# Reshaping an Antibody Interface, One Variant at a Time

The target was a bacterial nucleotide modification associated domain-containing protein, possibly shown as only one of its domains. The binder was an antibody Fv, one heavy-chain and one light-chain variable domain. Every structure and binding outcome below was computed by a model; none was measured.

Target sequence: MACRYFSYVIPRDYGFAPNPFGGKCTLATCKPNIRKVAKVGDWVFGTSSVAKGASARLVFAMKISEVTNFNDYYRNPDYQFKKPVMNGSLKKMYGDNIYHQISDETDELYWAQDDSHHSLPDGTQNPLNVKRDTETTDRVLISDLFYYFGSNGIKIPEALVGVVCKRGPGHREISQSCAQQLLKMIDNSADVGINGDPIMFTHTFQRYDGK

Starting design: VH: EVQLVQSGAEVKKPGASVKVSCKASGYTFTYYDIYWVRQAPGQGLEWIGEITPANGETNFNEKFKSRATLTVDTSTSTAYLELSSLRSEDTAVYYCARLDEDSYWGQGTLVTVSS VL: DIQMTQSPSSLSASVGDRVTITCKASQNIYFELAWFQQKPGKAPKGLIYSADDLESGVPSRFSGSGSGTDFTLTISSLQPEDFATYYCQQGETNNLTFGQGTKVEIK

Predicted starting complex, target first:
Amino acid sequence: MACRYFSYVIPRDYGFAPNPFGGKCTLATCKPNIRKVAKVGDWVFGTSSVAKGASARLVFAMKISEVTNFNDYYRNPDYQFKKPVMNGSLKKMYGDNIYHQISDETDELYWAQDDSHHSLPDGTQNPLNVKRDTETTDRVLISDLFYYFGSNGIKIPEALVGVVCKRGPGHREISQSCAQQLLKMIDNSADVGINGDPIMFTHTFQRYDGK
Amino acid sequence: EVQLVQSGAEVKKPGASVKVSCKASGYTFTYYDIYWVRQAPGQGLEWIGEITPANGETNFNEKFKSRATLTVDTSTSTAYLELSSLRSEDTAVYYCARLDEDSYWGQGTLVTVSS
Amino acid sequence: DIQMTQSPSSLSASVGDRVTITCKASQNIYFELAWFQQKPGKAPKGLIYSADDLESGVPSRFSGSGSGTDFTLTISSLQPEDFATYYCQQGETNNLTFGQGTKVEIK
Repeated sequence: MACRYFSYVIPRDYGFAPNPFGGKCTLATCKPNIRKVAKVGDWVFGTSSVAKGASARLVFAMKISEVTNFNDYYRNPDYQFKKPVMNGSLKKMYGDNIYHQISDETDELYWAQDDSHHSLPDGTQNPLNVKRDTETTDRVLISDLFYYFGSNGIKIPEALVGVVCKRGPGHREISQSCAQQLLKMIDNSADVGINGDPIMFTHTFQRYDGK
Repeated sequence: EVQLVQSGAEVKKPGASVKVSCKASGYTFTYYDIYWVRQAPGQGLEWIGEITPANGETNFNEKFKSRATLTVDTSTSTAYLELSSLRSEDTAVYYCARLDEDSYWGQGTLVTVSS
Repeated sequence: DIQMTQSPSSLSASVGDRVTITCKASQNIYFELAWFQQKPGKAPKGLIYSADDLESGVPSRFSGSGSGTDFTLTISSLQPEDFATYYCQQGETNNLTFGQGTKVEIK
């Protein structure tokens, strides 16, 4: 099967979606259309916002090595370090391992949300964010082979900007030819793993307000 | 200043084709998709399709896919919609638009099919 | 296909009134919702993108809210230039769809 190449714009890069820390780059929240369909061997590219004339930059690229689900991700001993630590560093506060199913008094299952970037200001569950993250898919994408740039993003070549950075309604996959050009550029200029901090690490911890 | 300037009104007979142009200025044409939307008299907005100028790829509303052709000429920063096998229900104002964090619309092109 | 249903289809209001228009999607579209204003004989004009972000130059009396399937456009104090038809538009799927429109008339 031919591998697929997904691209999306990251409006605010907190190190949450994607979360690049601990030797694994994960996409466990947001982007349900990508999380729903992406397979092991596919690539995901994230680009910076080009609002107000900003240059398009590559924020991360990852090759999917594993697909799991919220419950298995939550319970797996290998991914406990991805759970938020809300009195820790920004890296720890922006952990993305936040969902698991619990039962109520009637044995109905519902998604529990840990105190996180997606919780209300008082740390309680944010029902709007729970709905956004869990309604369409419970899949979690995990990568062992990734390049995370954050604030040190590589400028996207002018010829590729209009292809890679989907602006406006809808979404797209990029061609193998386009993806190979990006991957060659990355190989020439960066090491595997983390090459910079999340763009938003110059700010205090923030809760996601739906934007 | 971003502008989309469309070609003038057209009167066509059923079965004919029409080609509407949309000339973009004030921005890098290949950075943004062009969307085509129409509005029949007294009706709402209907999406026809979109084109990516950087590589010419298109995406269509299935209703129009067999009759609509979208193209661009990047040397003149111009997008084109061609609609074939026209019917009376194709009488509408046709718009091109750039839809993102700021949206820009052409002035519209009235296409009238039959008198 | 995602259907977008606006309510009401029309309304009459006076200058200074608070006006609320709703838009309901048949499926979850997250925050991929835009609002447009159209005056008679004119092209549409964008107001809101991503459910609640104002486009440049749009007066602050316009605001958007909602996510998922239920969205609202609010005009906090209606002005004479605001009577128009308003459309919502979803951009979550590659088959873009508009609401049927809401006509705002001056009483």

Residues were numbered sequentially along each chain, not by an antibody scheme.

In the starting design, the heavy chain covered the target's 158–172 stretch. Heavy-chain D33 formed salt bridges with target K166 and R172, E50 also paired with K166, and Y31, Y32 and Y35 lay around them. The light chain reached the other side of the site: Y30 met target P32 and T136, D53 paired with K211, and the third loop ran along N33, G170 and H171. Each variant below was built on the incumbent, the best design up to that point.

## 1. Light-chain position 91

The replacement was G to A at light-chain position 91, in the third loop. G91 shared a backbone-to-backbone hydrogen bond with target G170.

This replacement was predicted to be detrimental to binding the target, relative to the incumbent, which stayed in place. A91 kept no steady contact with the target, and heavy-chain Y35 lost its hydrogen bond to the backbone of P169. Probably even one added methyl group was too bulky for so close a backbone contact.

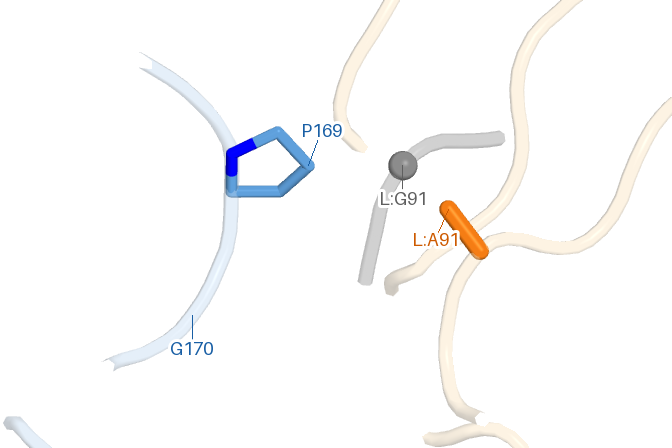
Light-chain G to A at position 91, with the old side chain in gray, the new one in orange, and target residues P169 and G170 in blue. These views use one predicted model apiece and draw its polar contacts as dashes; the text follows the consensus of the predictions, so the two can differ.

## 2. Heavy-chain positions 31 and 35

Two replacements in the first heavy-chain loop came together: Y to V at position 31 and Y to I at position 35. Y31 hydrogen-bonded to target E158 and packed against V161. Y35 hydrogen-bonded to K166 and to the backbone of P169, which it also packed against.

Predicted binding of the target deteriorated with this pair, and the incumbent was kept. The model gave no placement firm enough to read new contacts from. A likely reason is that V and I, being purely hydrophobic, could not replace the tyrosines' hydrogen bonds, though the pair did not show which change mattered more.

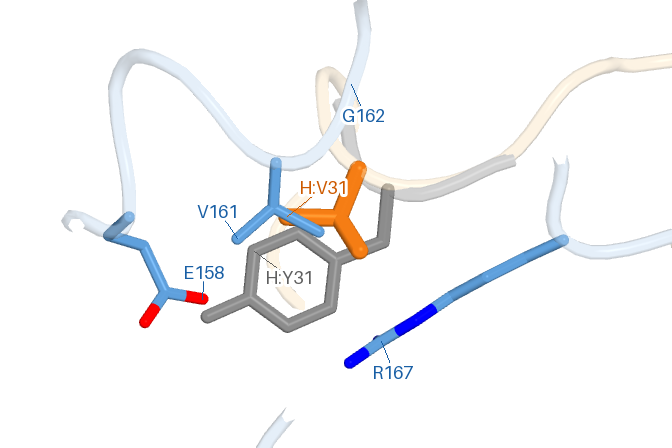
Heavy-chain Y to V at position 31, with target residues E158, V161, G162 and R167.

## 3. Heavy-chain position 33

A change was made to the binder: D to Y at heavy-chain position 33. D33 carried the salt bridges to target K166 and R172.

The predicted outcome for binding was a large decline, so D33 stayed. No reliable arrangement of the new interface emerged. The probable cause was charge: Y is neutral, and could not form salt bridges with two basic residues.

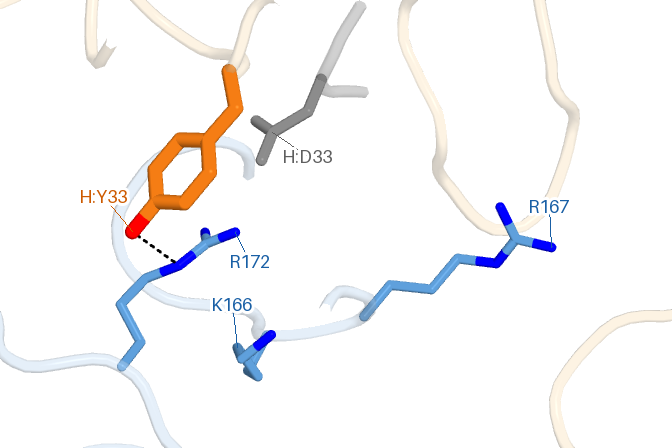
Heavy-chain D to Y at position 33, with target residues K166, R167 and R172.

## 4. Heavy-chain position 31

Here the replacement was Y to K at heavy-chain position 31, alone. As before, the incumbent's Y31 hydrogen-bonded to target E158 and packed against V161.

It was predicted to be strongly detrimental to binding, and the incumbent did not change. Again the model settled on no dependable placement. Lysine's positive charge might have been expected to suit acidic E158, so charge alone did not explain the result; losing the aromatic ring beside V161 may have cost more.

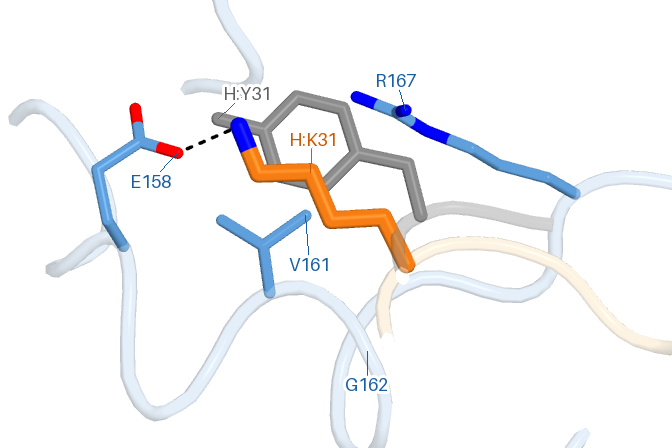
Heavy-chain Y to K at position 31, with target residues E158, V161, G162 and R167.

## 5. Heavy-chain position 52 and light-chain position 93

This variant combined T to D at heavy-chain position 52 with T to S at light-chain position 93. Both original residues sat at the edge of contact: heavy-chain T52 near target G162 and R172, light-chain T93 near G170.

Predicted binding by this binder deteriorated greatly, and neither replacement was carried forward. With no trustworthy placement, the contacts offered no explanation. An acid near R172 looks reasonable on charge alone, and the pairing left the responsible change unidentified.

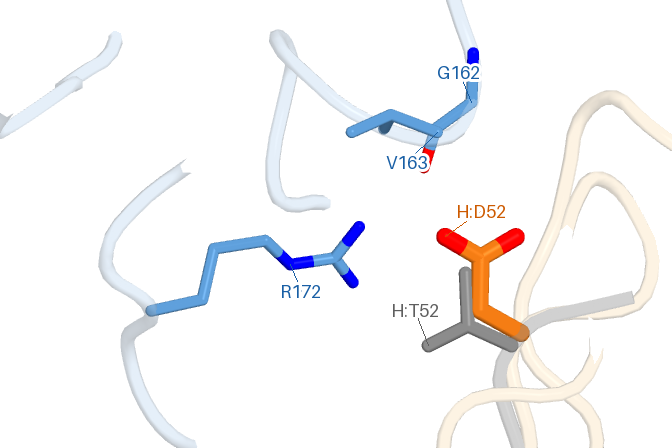
Heavy-chain T to D at position 52, laid onto the earlier design's pose, with target residues G162, V163 and R172.

## 6. Light-chain positions 30 and 93

Two light-chain changes were made: Y to D at position 30, in the first loop, and T to D at position 93, in the third. Y30 packed against target P32 and T136 and hydrogen-bonded to T136. T93 made only slight contact with G170.

The predicted outcome for binding was a large improvement, and both replacements entered the incumbent. D30 formed a salt bridge with R132, hydrogen-bonded to the backbone of K31 and still packed against P32, while D93 came only marginally near N33. The binder also shifted on the target. Heavy-chain E101 gained contacts with S49 and V50, while Y31 lost its hydrogen bond to E158, Y35 its bond to the P169 backbone, and L99 its packing on P169. The new acid's pairing with basic R132 probably helped, but the separate contributions of D30 and D93 remained unknown.

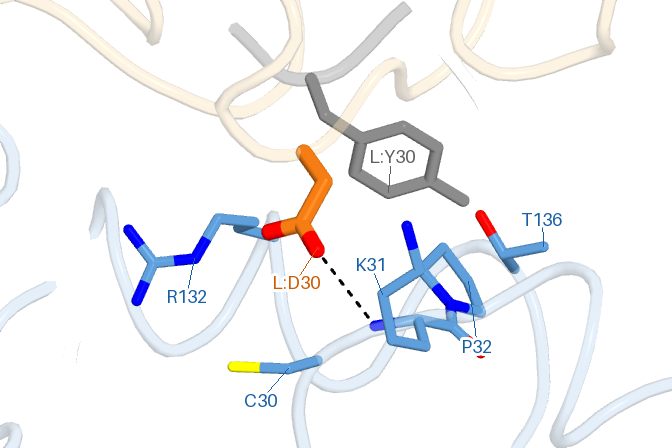
Light-chain Y to D at position 30, with target residues C30, K31, P32, R132 and T136.

## 7. Light-chain position 94

The replacement was N to Q at light-chain position 94. In the new incumbent, N94 hydrogen-bonded to the backbone of target H171.

This was predicted to be detrimental relative to the incumbent, and N94 was retained. Q94 made only glancing contact with H171, R172 and E173. Heavy-chain Y31 regained its hydrogen bond to E158, but heavy-chain T52 lost one to R172 and light-chain D52 lost a salt bridge with R12. Q has the same amide group on a longer side chain, so size, not polarity, was the likelier problem.

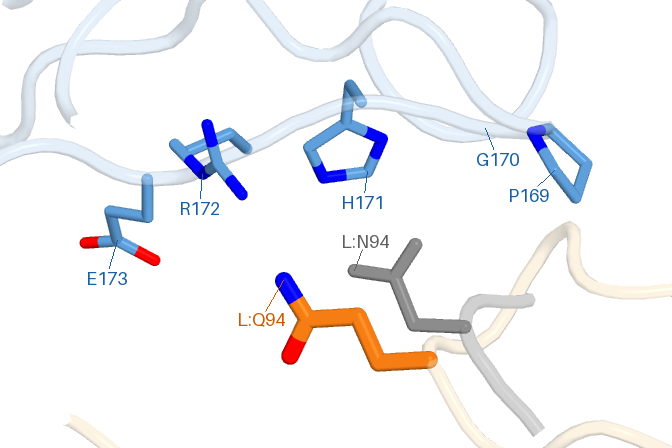
Light-chain N to Q at position 94, with target residues P169, G170, H171, R172 and E173.

## 8. Heavy-chain position 31, a larger ring

Heavy-chain position 31 changed from Y to W. In the shifted pose, Y31 packed against target V161.

Predicted binding remained comparable, so the incumbent was left as it was. W31 packed against both V161 and E158, while light-chain S67 lost its packing on R132. One aromatic residue had replaced another, which plausibly explains why so little changed.

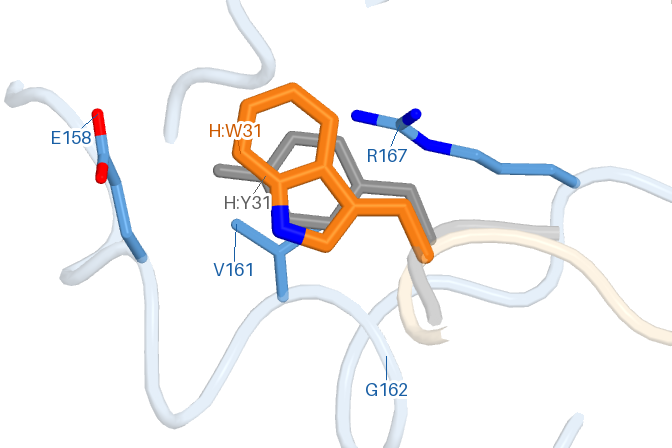
Heavy-chain Y to W at position 31, with target residues E158, V161, G162 and R167.

## 9. Heavy-chain positions 31 and 35, both basic

The binder received Y to R at heavy-chain position 31 and Y to R at position 35. Y31 packed against target V161, and Y35 hydrogen-bonded to K166.

The predicted outcome was a large decline, and neither arginine was kept. R31 did form a salt bridge with E158 and still packed on V161. R35, however, sat close to K166, a residue of like charge, though it hydrogen-bonded to the backbone of R167. That repulsion is a plausible cause, but the two effects were not separated.

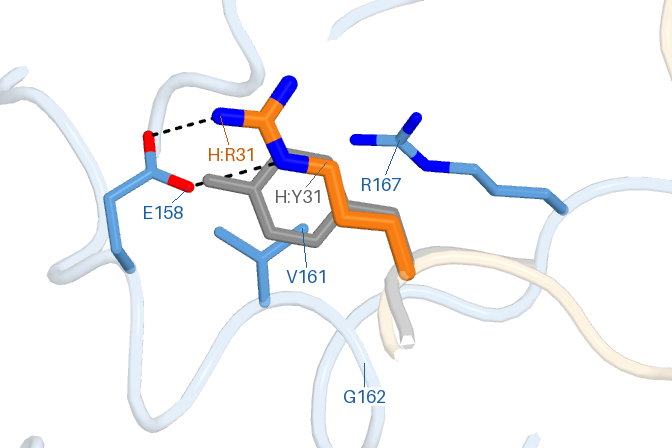
Heavy-chain Y to R at position 31, with target residues E158, V161, G162 and R167.

## 10. Light-chain position 31

The replacement was F to D at light-chain position 31, next to D30. F31 packed against target R132 and Y208.

It was predicted to be beneficial for binding the target, and D31 joined the incumbent. D31 stayed packed against R132 and added a salt bridge to it. Light-chain D52 now packed against Y208, and S65 hydrogen-bonded to the backbone of G210. An acid likely suited basic R132 better than a neutral ring did.

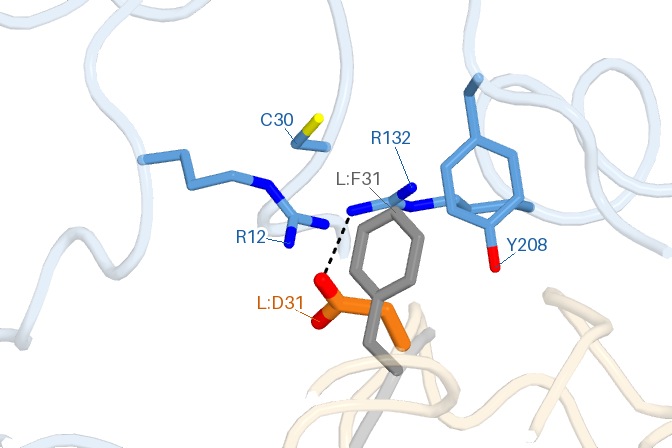
Light-chain F to D at position 31, with target residues R12, C30, R132 and Y208.

## 11. Light-chain position 53

Light-chain position 53, in the second loop, changed from D to E. Since the shift in pose, D53 had paired with target R12 instead of K211.

Predicted binding improved, and E53 was carried forward. E53 kept the salt bridge with R12, light-chain D31 gained one to the same arginine, and the backbone of light-chain S50 hydrogen-bonded to R12. The longer acid may have allowed a better arrangement around R12 while preserving the charge.

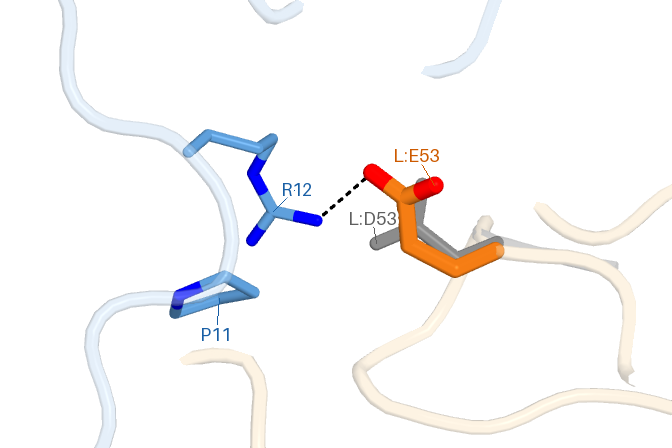
Light-chain D to E at position 53, with target residues P11 and R12.

## 12. Heavy-chain position 32

A change was made to the binder: Y to H at heavy-chain position 32. Y32 hydrogen-bonded to target R167 and packed against it.

The predicted outcome for binding was no real change, and Y32 stayed. H32 preserved both interactions, presumably because it too is aromatic and polar. New hydrogen bonds from the Y31 backbone to R167 and from heavy-chain D102 to the backbone of K52 brought no predicted gain.

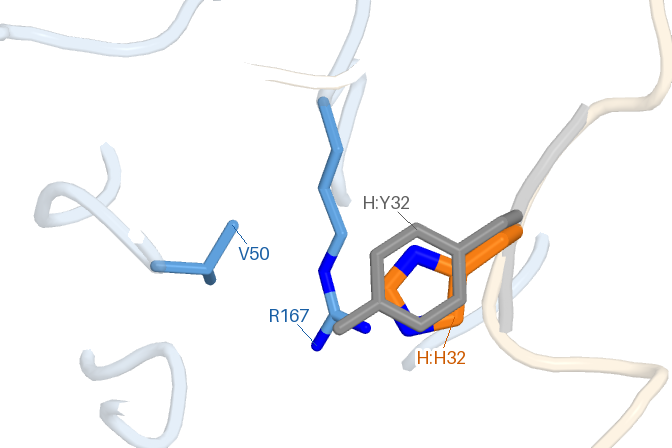
Heavy-chain Y to H at position 32, with target residues V50 and R167.

## 13. Heavy-chain position 35

Here Y became A at heavy-chain position 35, alone. Y35 hydrogen-bonded to target K166.

The replacement was predicted to be neutral for binding, and the incumbent kept Y35. A35 made no steady contact, and heavy-chain D33 and E50 both lost their salt bridges with K166. Light-chain E32 gained packing on P169, but the contacts did not clearly explain how such losses were tolerated.

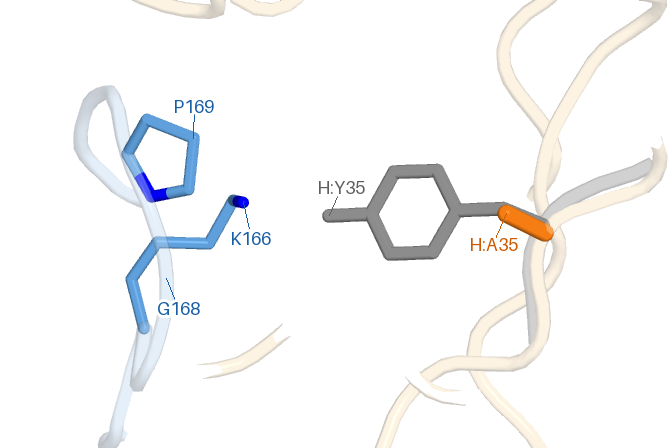
Heavy-chain Y to A at position 35, with target residues K166, G168 and P169.

## 14. Light-chain position 32

The replacement was E to P at light-chain position 32. E32 formed a salt bridge with target K31 and hydrogen-bonded to the backbone of G170.

Predicted binding deteriorated greatly, and E32 was retained. P32 in the binder held no steady contact, and neighboring D31 lost its packing and salt bridge with R132. Proline has neither the charge nor the polar side chain to replace what E32 did.

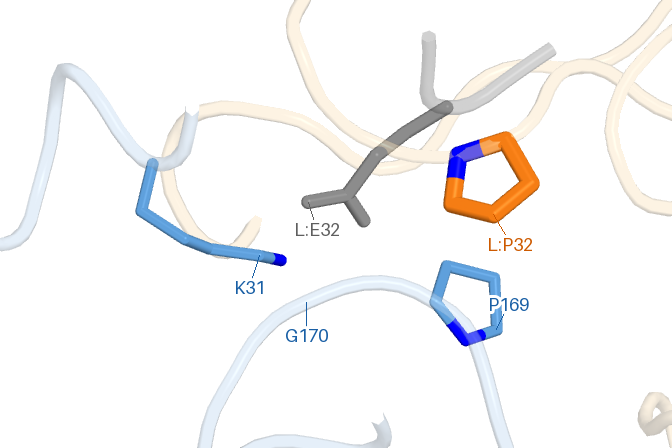
Light-chain E to P at position 32, with target residues K31, P169 and G170.

## The best design

The best design was therefore the incumbent from variant 11, with light-chain D30, D31, E53 and D93. It was predicted to bind far better than the starting design.

Final design: VH: EVQLVQSGAEVKKPGASVKVSCKASGYTFTYYDIYWVRQAPGQGLEWIGEITPANGETNFNEKFKSRATLTVDTSTSTAYLELSSLRSEDTAVYYCARLDEDSYWGQGTLVTVSS VL: DIQMTQSPSSLSASVGDRVTITCKASQNIDDELAWFQQKPGKAPKGLIYSADELESGVPSRFSGSGSGTDFTLTISSLQPEDFATYYCQQGEDNNLTFGQGTKVEIK

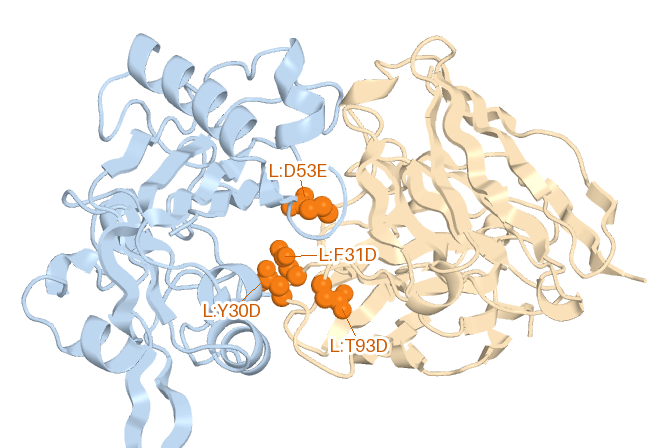
The whole final complex, with the target in pale blue, the binder in pale orange, and the side chains that differ from the start as orange spheres.

## What this target wanted from a binder

The predictions favored acidic side chains facing the target's basic patches. On the light chain, D30, D31, E32 and E53 met K31, R132 and R12; the support for D30 is shared with D93, because they arrived together. On the heavy chain, D33 faced K166 and R172, and losing its charge was costly.

Heavy-chain position 31 favored an aromatic residue beside V161: Y and W were comparable, while K was much worse. V and R also fared badly there, but only alongside changes at position 35. Position 32 accepted Y or H against R167. Position 35 tolerated A, so its side chain seemed dispensable, yet arginine near K166 remained a risk.

In the light chain's third loop, the predictions favored a compact fit: G at 91 beside G170, and N rather than the longer Q at 94 beside H171. The changes at heavy-chain 52 and light-chain 93 were never tested alone, so they support no firm rule.